# What a VH/VL binder needs on a Uma2 family endonuclease

The surface in question is a run of exposed β-strand edged by proline-rich loops, with a short helical stretch off to one side. It mixes a few acidic side chains with a good deal of flat, greasy proline. The target is a Uma2 family endonuclease (the sequence may be one domain of it), and the binder is an antibody Fv that leans on it mostly through VH. The structures and the direction of every binding change here are computed predictions, and no measurement has confirmed them.

Target: MPHFFSDTGPKFRTYAAAGIPVYVLIDRHTKTAHCYTDPVLPGDDPTEACYQTDEKVNLGDPLPLPAPYPTLDTAPFRGD

Starting binder: VH: EVQLVQSGAEVKKPGESLKISCKGSGYTFTSYGIHWVRQAPGQRLEWMGSIHTEFGAPAYNQKFKDRFVFSLDTSVSTAYLQISSLKAEDTAVYYCARLSFTSFDYWGQGTTVTVSS VL: DIQMTQSPSSVSASVGDRVTITCSASQGIGSYLNWYQQKPGKAPKLLIYHASYLQSGVPSRFSGSGSGTDFTLTISSLQPEDFATYYCQYNYGYPYTFGGGTKLEIK

Here is the predicted structure of the unmutated complex.
Amino acid sequence: MPHFFSDTGPKFRTYAAAGIPVYVLIDRHTKTAHCYTDPVLPGDDPTEACYQTDEKVNLGDPLPLPAPYPTLDTAPFRGD
Amino acid sequence: EVQLVQSGAEVKKPGESLKISCKGSGYTFTSYGIHWVRQAPGQRLEWMGSIHTEFGAPAYNQKFKDRFVFSLDTSVSTAYLQISSLKAEDTAVYYCARLSFTSFDYWGQGTTVTVSS
Amino acid sequence: DIQMTQSPSSVSASVGDRVTITCSASQGIGSYLNWYQQKPGKAPKLLIYHASYLQSGVPSRFSGSGSGTDFTLTISSLQPEDFATYYCQYNYGYPYTFGGGTKLEIK
């Protein structure tokens, strides 16, 4: 299963630098959900690591995930 | 509908430069990396590298880290491939493609580049 | 780097035939393999992703199987529009690599 996080945090760069292929983030501040894929490590520099693809939806909308994972229902993560 | 539209064919001489454009439409351009793929006549597809469409950070296949430059203009949802000091072996079709998750789901139509004296 | 070897390099078959194309990876790649179809003068088109998942809009006569090092693309009943070259592609990490292609010719 991909990793799920309910807060923005520093794990984006750590996971990208480690080549974790799918990183799911629930960002309650922006009220969005993200499926990050396509990790890159430019110049072999962990401080530049990032994901090149951001499949983004507003919380409450279904978030598509890559095979073999089913679409994620994000309604449970929506606050008021 | 998602589309990637590339600039037209180029005929060049060795030593010249060119810049190929790839304009995305029908989707949020900055949400998907743009990758460049080369195909020399009769040859297999070769992955050249990618560019982060929000931040403009390129990642190059080691084979293509010289003379090839990826760039963007996000205000017009366009990625660019610049080739300098053209050589005859640069004769190929150059494709841009969008990476969705782990696959190239949409491709540009290709830009044919011919380098001959 | 991961090398992808396709076989056969070409095949001739008749409309209605079952055609099988194989792709072998130089080391285990799980299911991180895509299949593309390329018709003459056209860009590649995604057929199969993650070894066995059919891309939307692709006819159900296409199927993919395999994991680890050995992968197969099958066309269950060949149609005239299936004349093309087929490429497998490794896609877990950079560099992405493509197989040498299999050219499918209709008799």
């Amino acid at each position: 299963m991909p990793h799920f996080f309910s807060d923005t945090g520093p794990k984006f760069r750590t996971y990208a630098a480690a080549g974790i292929p799918v990183y799911v983030l629930i960002d309650r501040h922006t009220k969005t959900a993200h499926c990050y894929t396509d990790p890159v490590l430019p110049g072999d520099d962990p401080t530049e690591a990032c994901y090149q693809t951001d499949e983004k939806v507003n919380l409450g909308d279904p978030l598509p995930l890559p095979a073999p994972y089913p679409t994620l229902d994000t309604a449970p993560f929506r606050g008021d | 509908e998602v589309q990637l539209v590339q600039s037209g064919a180029e005929v060049k001489k060795p030593g010249e430069s060119l810049k190929i454009s790839c304009k995305g439409s029908g989707y949020t351009f900055t949400s998907y990396g743009i990758h460049w793929v080369r195909q020399a006549p009769g040859q297999r597809l070769e992955w050249m590298g990618s560019i982060h469409t929000e931040f403009g950070a390129p990642a190059y296949n080691q084979k293509f880290k010289d003379r090839f430059v990826f760039s963007l203009d996000t205000s017009v949802s366009t990625a660019y491939l610049q080739i300098s000091s053209l050589k005859a072996e640069d004769t190929a079709v150059y494709y841009c493609a969008r990476l969705s998750f782990t696959s190239f789901d949409y491709w540009g139509q290709g830009t044919t580049v011919t380098v001959s004296s | 780097d991961i090398q992808m070897t396709q076989s056969p390099s070409s095949v001739s078959a008749s409309v209605g035939d079952r055609v099988t194309i194989t792709c072998s990876a130089s080391q285990g790649i799980g299911s991180y393999l895509n299949w593309y179809q390329q018709k003459p003068g056209k860009a590649p088109k995604l057929l199969i992703y993650h070894a066995s998942y059919l891309q939307s809009g692709v006819p159900s006569r296409f199927s993919g199987s395999g994991s680890g090092t050995d992968f197969t693309l099958t066309i269950s009943s060949l149609q005239p529009e299936d004349f093309a070259t087929y490429y497998c592609q490794y896609n877990y990490g950079y560099p992405y690599t493509f197989g040498g292609g299999t050219k499918l010719e209709i008799k």

Numbering runs sequentially along each chain. In the starting model, VH Ser31 and Gly33 in CDR-H1 pair backbone to backbone with target Asp54 and Gln52. CDR-H2 reaches target Cys50, Tyr51 and Gln52, while CDR-H3 lies over the strands and target Pro64 to Pro66. VL covers the edge: Tyr49, His50 and Tyr53 rest on target Ala67, with Tyr53 also on Pro68, and CDR-L3 touches Pro21, Asp38, Val40 and Gln52.

Each step below applies its mutations to the incumbent, the best design so far.

## 1. VH F101Q

So, the VH F101Q variant versus the incumbent: the variant is predicted to bind tighter, and it becomes the new incumbent. In CDR-H3, Phe101 packs against target Cys35, Glu55, Pro64, Leu65 and Pro66, and its backbone hydrogen-bonds to Thr37. Gln101 keeps only Leu65 and Pro66 as packing partners, but its side chain hydrogen-bonds to the backbone of Pro64 and its own backbone bonds to Glu55. A likely reason is that a polar side chain can satisfy the polar backbone here, which phenylalanine cannot.

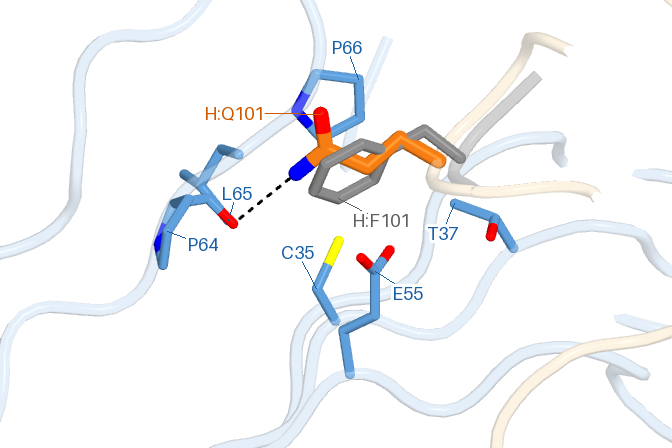
VH F101Q, with the old side chain in gray, the new one in orange and target residues Cys35, Thr37, Glu55, Pro64, Leu65 and Pro66 in blue. These views use one predicted model apiece and draw its polar contacts as dashes; the discussion ignores those that don't recur across predictions.

## 2. VH Y32K and VH T102Y

Think of Y32K plus T102Y as a large predicted upgrade to binding; the pair is carried forward. In CDR-H1, Tyr32 packs on target Thr53 and Glu55 and hydrogen-bonds to Glu55. Lys32 stays on Thr53 and forms a salt bridge with Glu55, a natural match of opposite charges. In CDR-H3, Thr102 has no steady contact, whereas Tyr102 packs on target Pro21, Thr37 and Asp38. Its side chain also hydrogen-bonds to the backbone of Pro21, and its backbone bonds to Asp38. Both changes look helpful on paper, but this step can't divide the credit between them.

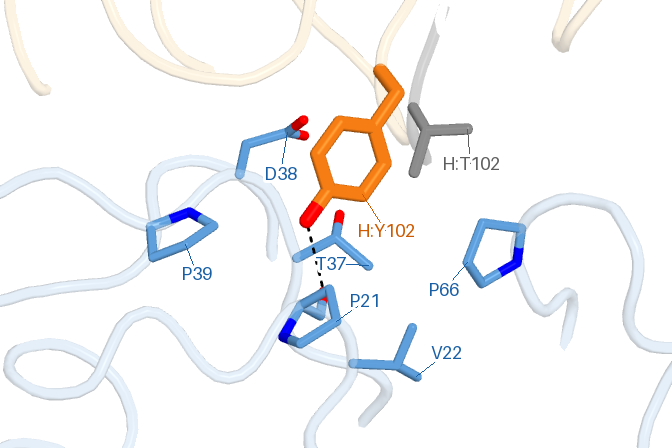
VH T102Y, shown with target residues Pro21, Val22, Thr37, Asp38, Pro39 and Pro66.

## 3. VL H50W

In silico, the VL H50W variant's affinity is on par with the incumbent, which stays in place. His50 in CDR-L2 sits on target Ala67 and Pro68, and Trp50 sits on the same two residues. The larger aromatic ring is chemically at home next to alanine and proline, yet it reaches no new part of the target, which probably explains the even result.

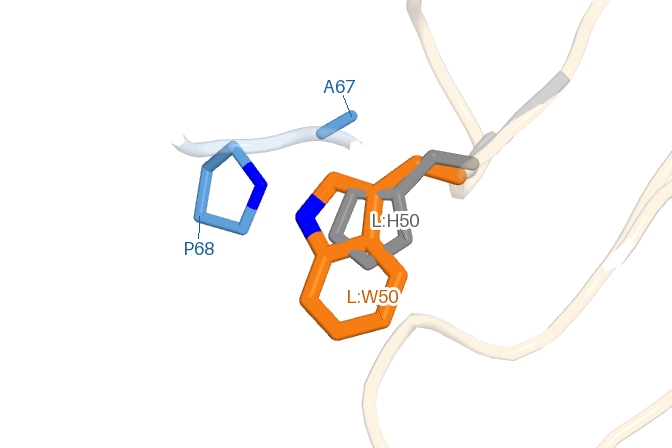
VL H50W, shown with target residues Ala67 and Pro68.

## 4. VH K32H, VH F55L and VH Y102S

So, the triple variant versus the incumbent: it is predicted to bind far weaker, and it is dropped. His32 makes only fleeting contact with target Gln52, Thr53 and Glu55, so the lysine's salt bridge is gone. Leu55, in CDR-H2, still packs on Cys50 just as Phe55 does. Ser102 holds hydrogen bonds to Asp38 but loses the packing on Pro21 and Thr37. The missing charge pair and the missing aromatic ring are both plausible causes, and the step doesn't separate them.

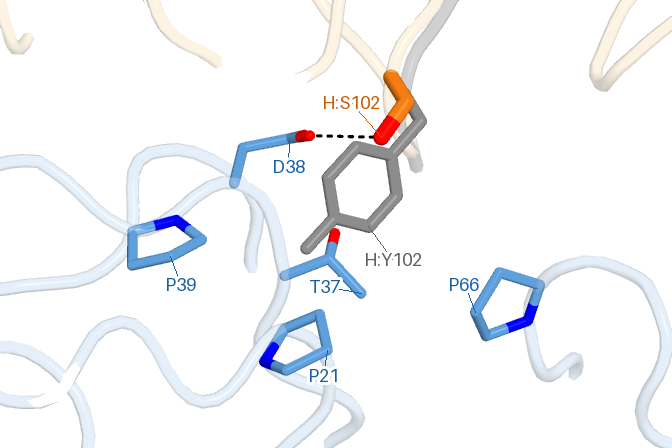
VH Y102S, shown with target residues Pro21, Thr37, Asp38, Pro39 and Pro66.

## 5. VH Y102F

Think of Y102F as a neutral mutation for predicted binding; the incumbent stays. Phe102 lacks the hydroxyl, so the side-chain hydrogen bond to the backbone of target Pro21 disappears. The ring still packs on Pro21 and Thr37, adds Pro39 and Pro66, and the backbone bond to Asp38 remains. The inference is that the aromatic ring matters more here than the hydroxyl.

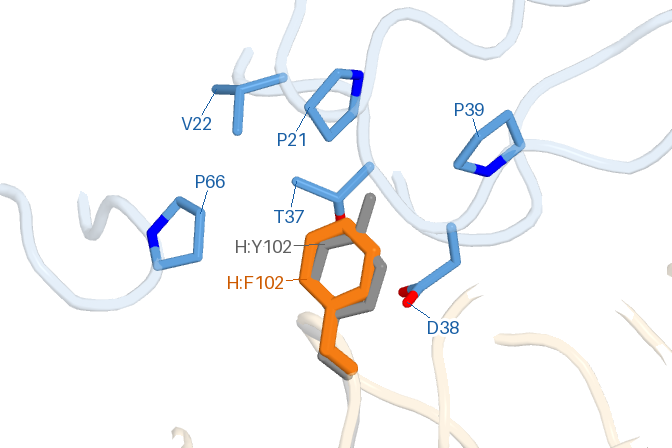
VH Y102F, shown with target residues Pro21, Val22, Thr37, Asp38, Pro39 and Pro66.

## 6. VH F55V

In silico, the VH F55V variant's affinity is about level with the incumbent's, so nothing changes hands. Phe55 in CDR-H2 packs on target Cys50, and the smaller Val55 has no steady contact at all. Losing that touch costs nothing noticeable in the prediction, which suggests the phenylalanine contributes little in this setting.

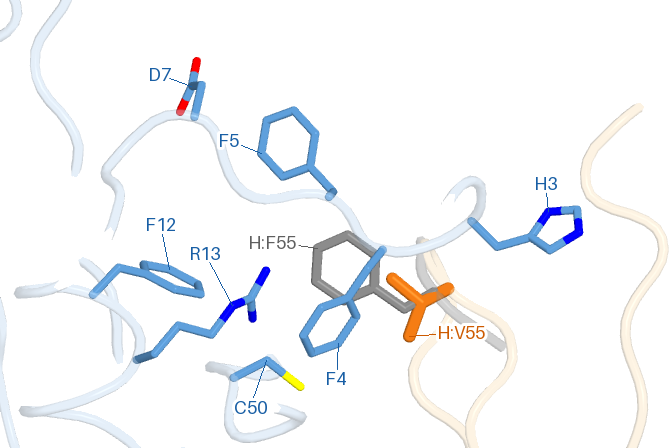
VH F55V, shown with target residues His3, Phe4, Phe5, Asp7, Phe12, Arg13 and Cys50.

## 7. VL Y32Q

So, the VL Y32Q variant versus the incumbent: they are predicted to bind about the same, and the incumbent stays. Tyr32 in CDR-L1 only grazes target Pro21, and Gln32 doesn't steadily touch anything. Nearby, VL Tyr92 gains packing on Pro21 but gives up a hydrogen bond to the backbone of Gly19. With so little contact at position 32 to begin with, there is little to lose.

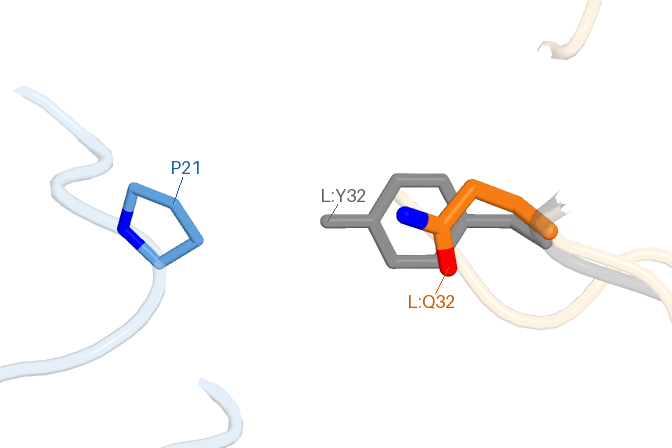
VL Y32Q, shown with target residue Pro21.

## 8. VH H52N, VH F55S and VH Y102T

Think of this trio as a large predicted downgrade to binding; it is set aside. In the incumbent, His52 packs on target Cys50 and Gln52 and hydrogen-bonds to the backbone of Tyr51, Phe55 packs on Cys50, and Tyr102 holds Pro21, Thr37 and Asp38. The model finds no reliable placement for the variant, so its new contacts can't be read. All three replacements are smaller and polar, and the loss of aromatic surface is a reasonable suspect, though no single mutation can be blamed.

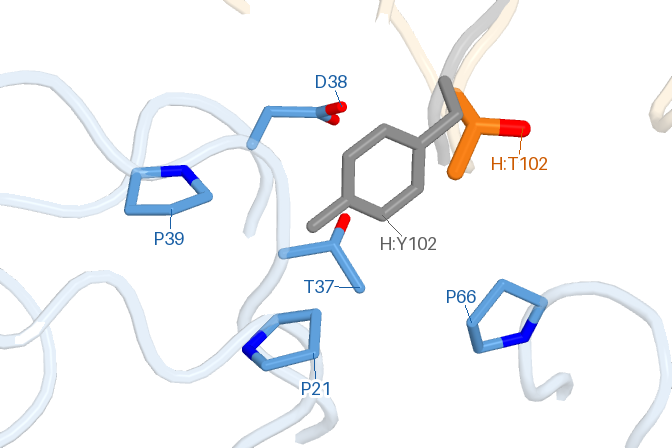
VH Y102T, with the variant laid onto the earlier design's pose, shown with target residues Pro21, Thr37, Asp38, Pro39 and Pro66.

## 9. VH F55S and VH Y102P

In silico, the F55S plus Y102P variant's affinity declines relative to the incumbent, which is kept. Ser55 loses Cys50, and Pro102 touches only target Ala67 instead of Pro21, Thr37 and Asp38. The whole binder shifts: the Lys32 salt bridge with Glu55 goes, as do the backbone pairings of Ser31 with Asp54 and Gly33 with Gln52. New hydrogen bonds from Thr30, Ser31 and His35 evidently don't make up for it. Proline has no aromatic ring to offer, which may be part of the story.

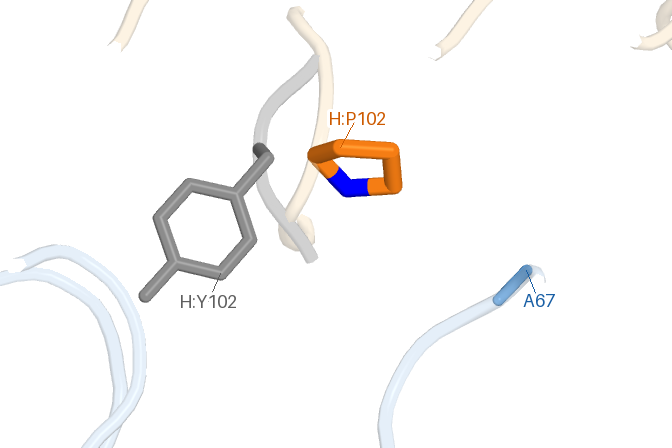
VH Y102P, with the old binder laid onto the new pose, shown with target residue Ala67.

## 10. VH Y102N

So, the VH Y102N variant versus the incumbent: the variant is predicted to bind far weaker, and it goes no further. This is a single mutation, so the effect belongs to position 102. Tyr102 packs on target Pro21, Thr37 and Asp38; with Asn102 the model no longer places the binder with any confidence. Asparagine is polar but has no ring, and since phenylalanine holds up here, the aromatic ring is the likely missing piece.

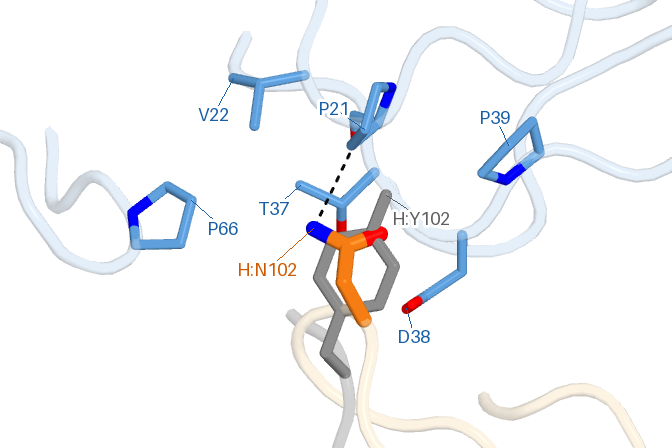
VH Y102N, shown with target residues Pro21, Val22, Thr37, Asp38, Pro39 and Pro66.

## 11. VH H52V, VH S103K and VL H50W

Think of this combination as a predicted upgrade to binding; all three mutations are carried forward. Val52 keeps the packing on target Cys50 and Gln52 but drops the histidine's hydrogen bond to the backbone of Tyr51. Position 103, in CDR-H3, has no steady contact as serine or as lysine. VL Trp50 rests on Ala67 and Pro68 as His50 does, and alone it was neutral in an earlier incumbent. The contacts don't explain the gain, and it can't be pinned on one mutation.

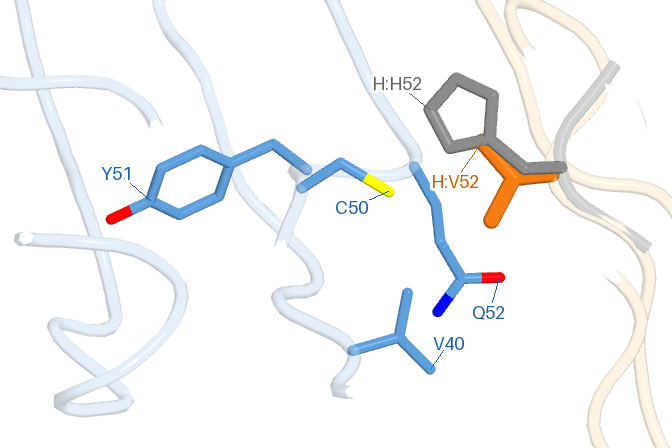
VH H52V, shown with target residues Val40, Cys50, Tyr51 and Gln52.

## 12. VH Q101F, VH Y102T and VL W50H

In silico, this variant's affinity declines sharply relative to the incumbent, which stays. Phe101 packs widely, on target Cys35, Thr37, Thr53, Glu55, Pro64, Leu65 and Pro66, but lacks the glutamine's side-chain bond to the backbone of Pro64. Thr102 keeps just a backbone hydrogen bond to Asp38. VL His50 covers the same Ala67 and Pro68 as Trp50. Losing the ring at 102 fits the earlier results, though the share due to Phe101 stays open.

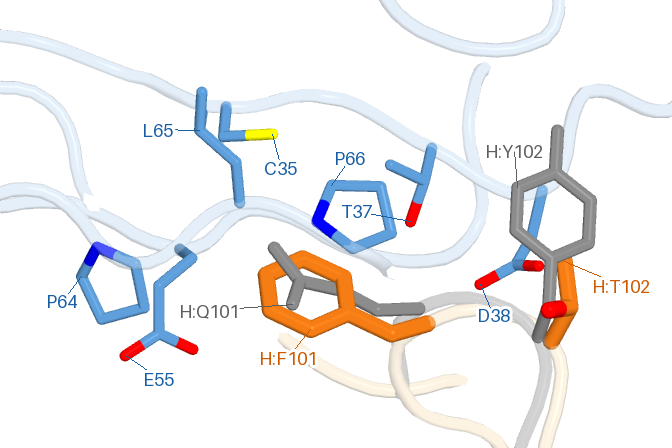
VH Q101F and VH Y102T, shown with target residues Cys35, Thr37, Asp38, Glu55, Pro64, Leu65 and Pro66.

## 13. VH A59F, VH L99F and VL Y32S

So, this triple variant versus the incumbent: it is predicted to bind far weaker, and it is discarded. Phe59 in CDR-H2 packs on target Val40, which Ala59 only grazes. Phe99 in CDR-H3 keeps the leucine's packing on Asp38 and its backbone bond to Thr53. VL Ser32 loses a faint touch on Pro21. These contacts don't account for so large a drop; the added bulk of two phenylalanines is a possible cause, no more.

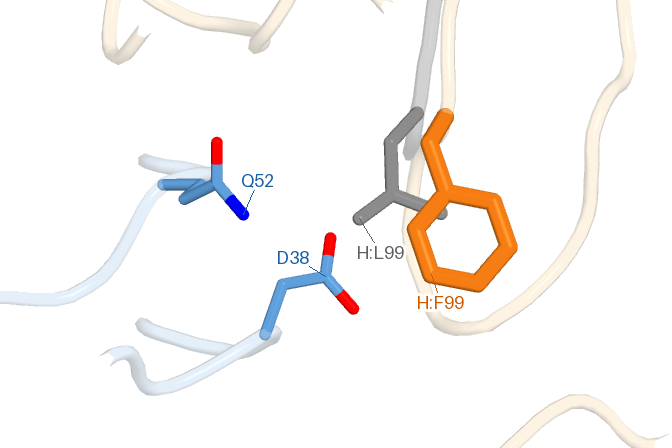
VH L99F, shown with target residues Asp38 and Gln52.

## 14. VL Y92D

Think of VL Y92D as a neutral mutation for predicted binding; the incumbent remains. Tyr92 in CDR-L3 hydrogen-bonds through its side chain to the backbone of target Gly19, and Asp92 has no steady contact. VH Tyr102 also loses its packing on Asp38. The even outcome suggests that the Gly19 bond adds little.

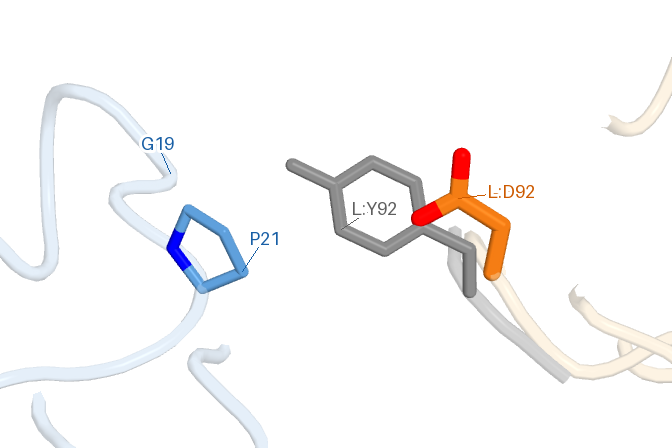
VL Y92D, shown with target residues Gly19 and Pro21.

## 15. VH L99I and VL Y92H

In silico, the double variant's affinity is on par with the incumbent, which stays. Ile99 packs on target Asp38 as Leu99 does, adds Gln52, and keeps the backbone bond to Thr53. VL His92, like aspartate before it, loses the bond to Gly19. Leucine and isoleucine are similar in size and greasiness, so a near-even swap is unsurprising.

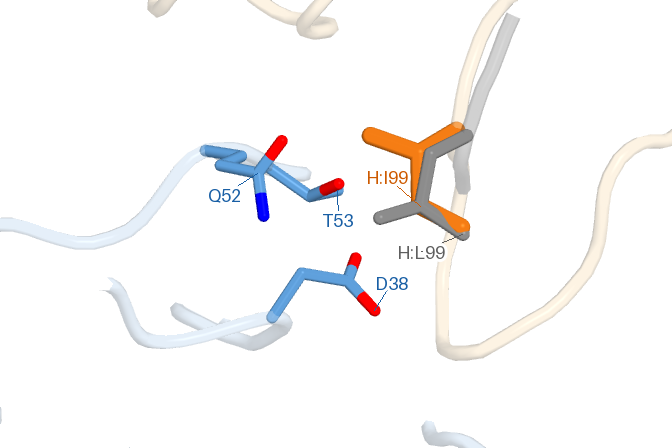
VH L99I, shown with target residues Asp38, Gln52 and Thr53.

## 16. VH G33H and VH H35N

So, the G33H plus H35N variant versus the incumbent: the variant is predicted to bind weaker, and the incumbent holds. His33 keeps the backbone pairing with target Gln52 and packs on it too, while Asn35 keeps the histidine's hydrogen bond to Gln52. Elsewhere, VH Phe55 comes off Phe12 and Cys50, and Ser100 loses its hydrogen bond to Glu55. The local contacts don't explain the drop, though the bulk added at glycine may disturb its surroundings.

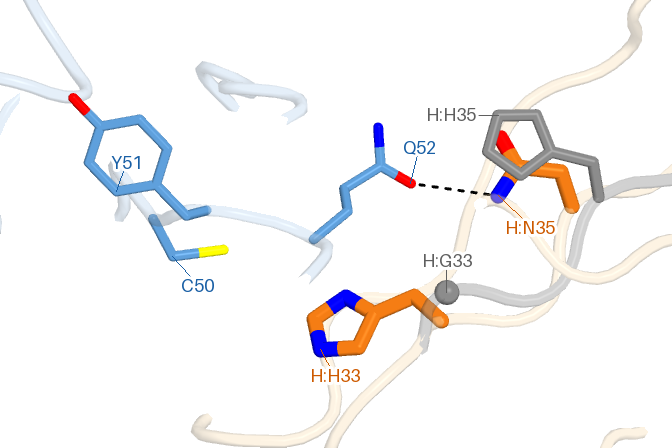
VH G33H and VH H35N, shown with target residues Cys50, Tyr51 and Gln52.

## 17. VH G33E and VH A57D

Think of G33E plus A57D as a large predicted downgrade to binding; the incumbent stays. Gly33 pairs with the backbone of target Gln52, and Ala57 in CDR-H2 packs on Pro42. With both acids in place, the model can't settle the binder on the surface. The likely problem is charge: two new negative side chains join an interface where the target already presents Asp38, Asp54 and Glu55.

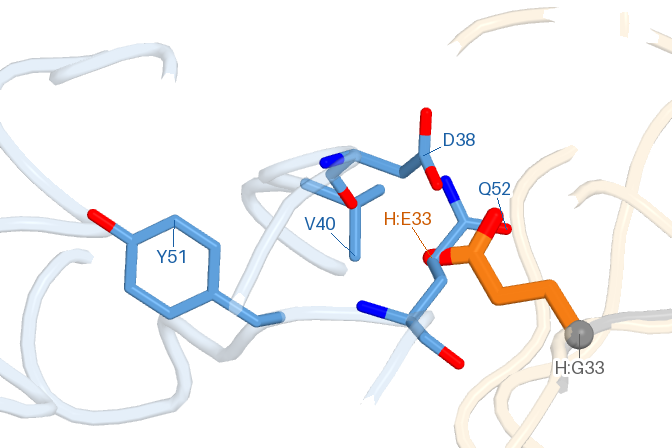
VH G33E, with the variant laid onto the earlier design's pose, shown with target residues Asp38, Val40, Tyr51 and Gln52.

## 18. VL Y96I

In silico, the VL Y96I variant's affinity is about equal to the incumbent's, so the incumbent is kept. Tyr96 in CDR-L3 barely meets target Gln52, and Ile96 doesn't steadily meet it at all. VH Tyr102 picks up packing on Pro39. A side chain with so little contact has little to give up.

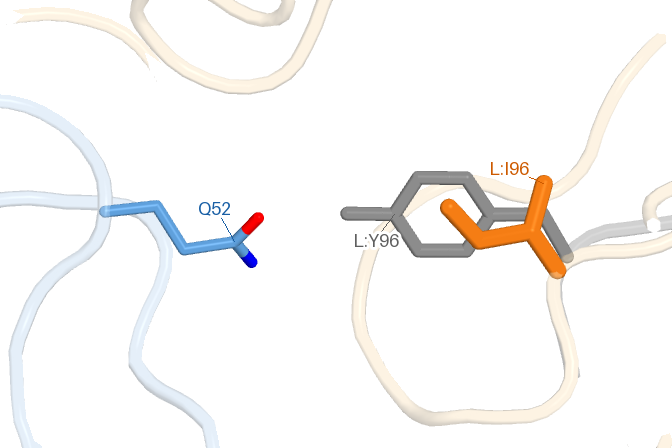
VL Y96I, shown with target residue Gln52.

## The best design

The overall best is the incumbent from step 11, predicted to bind far better than the start. It carries VH Y32K, H52V, F101Q, T102Y and S103K, plus VL H50W.

Final binder: VH: EVQLVQSGAEVKKPGESLKISCKGSGYTFTSKGIHWVRQAPGQRLEWMGSIVTEFGAPAYNQKFKDRFVFSLDTSVSTAYLQISSLKAEDTAVYYCARLSQYKFDYWGQGTTVTVSS VL: DIQMTQSPSSVSASVGDRVTITCSASQGIGSYLNWYQQKPGKAPKLLIYWASYLQSGVPSRFSGSGSGTDFTLTISSLQPEDFATYYCQYNYGYPYTFGGGTKLEIK

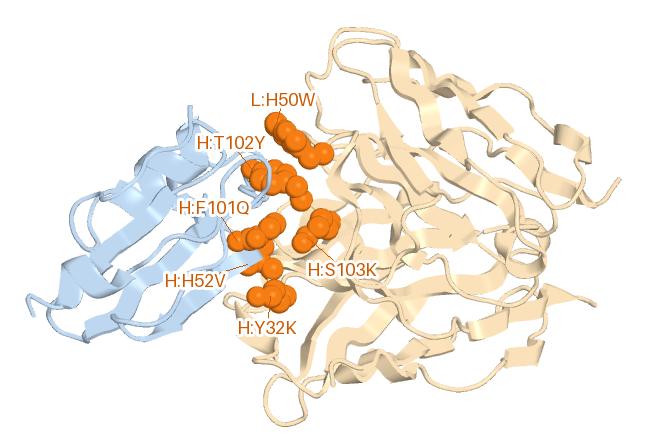
The whole final complex, with the target in pale blue, the binder in pale orange and the side chains that differ from the start as orange spheres.

## What this target wants from a binder

The predictions favor an aromatic side chain at VH 102, set against target Pro21 and Thr37. Tyrosine and phenylalanine score alike; asparagine alone fails badly, and serine, threonine and proline appear only in losing combinations. Next door, VH 101 favors glutamine over phenylalanine in the one clean comparison, even though phenylalanine touches more of the target.

At VH 32, lysine suits target Glu55 by charge, but its share of the gain is never isolated. VH 33 looks best left as glycine, since both variants with a larger residue there lose, each alongside a second mutation. VH 52 accepts valine in a winning combination, and VH 99 accepts leucine or isoleucine, while phenylalanine there is under suspicion only.

VH 55 tolerates valine, and VL is forgiving at 32, 50, 92 and 96, so the predictions favor spending effort elsewhere. VL Tyr49, Tyr53 and Tyr94 contact the target but are never varied, so their worth is unknown. What to avoid, on this evidence, is losing the ring at VH 102 and, more tentatively, adding acids at VH 33 and 57 near the target's own acidic residues.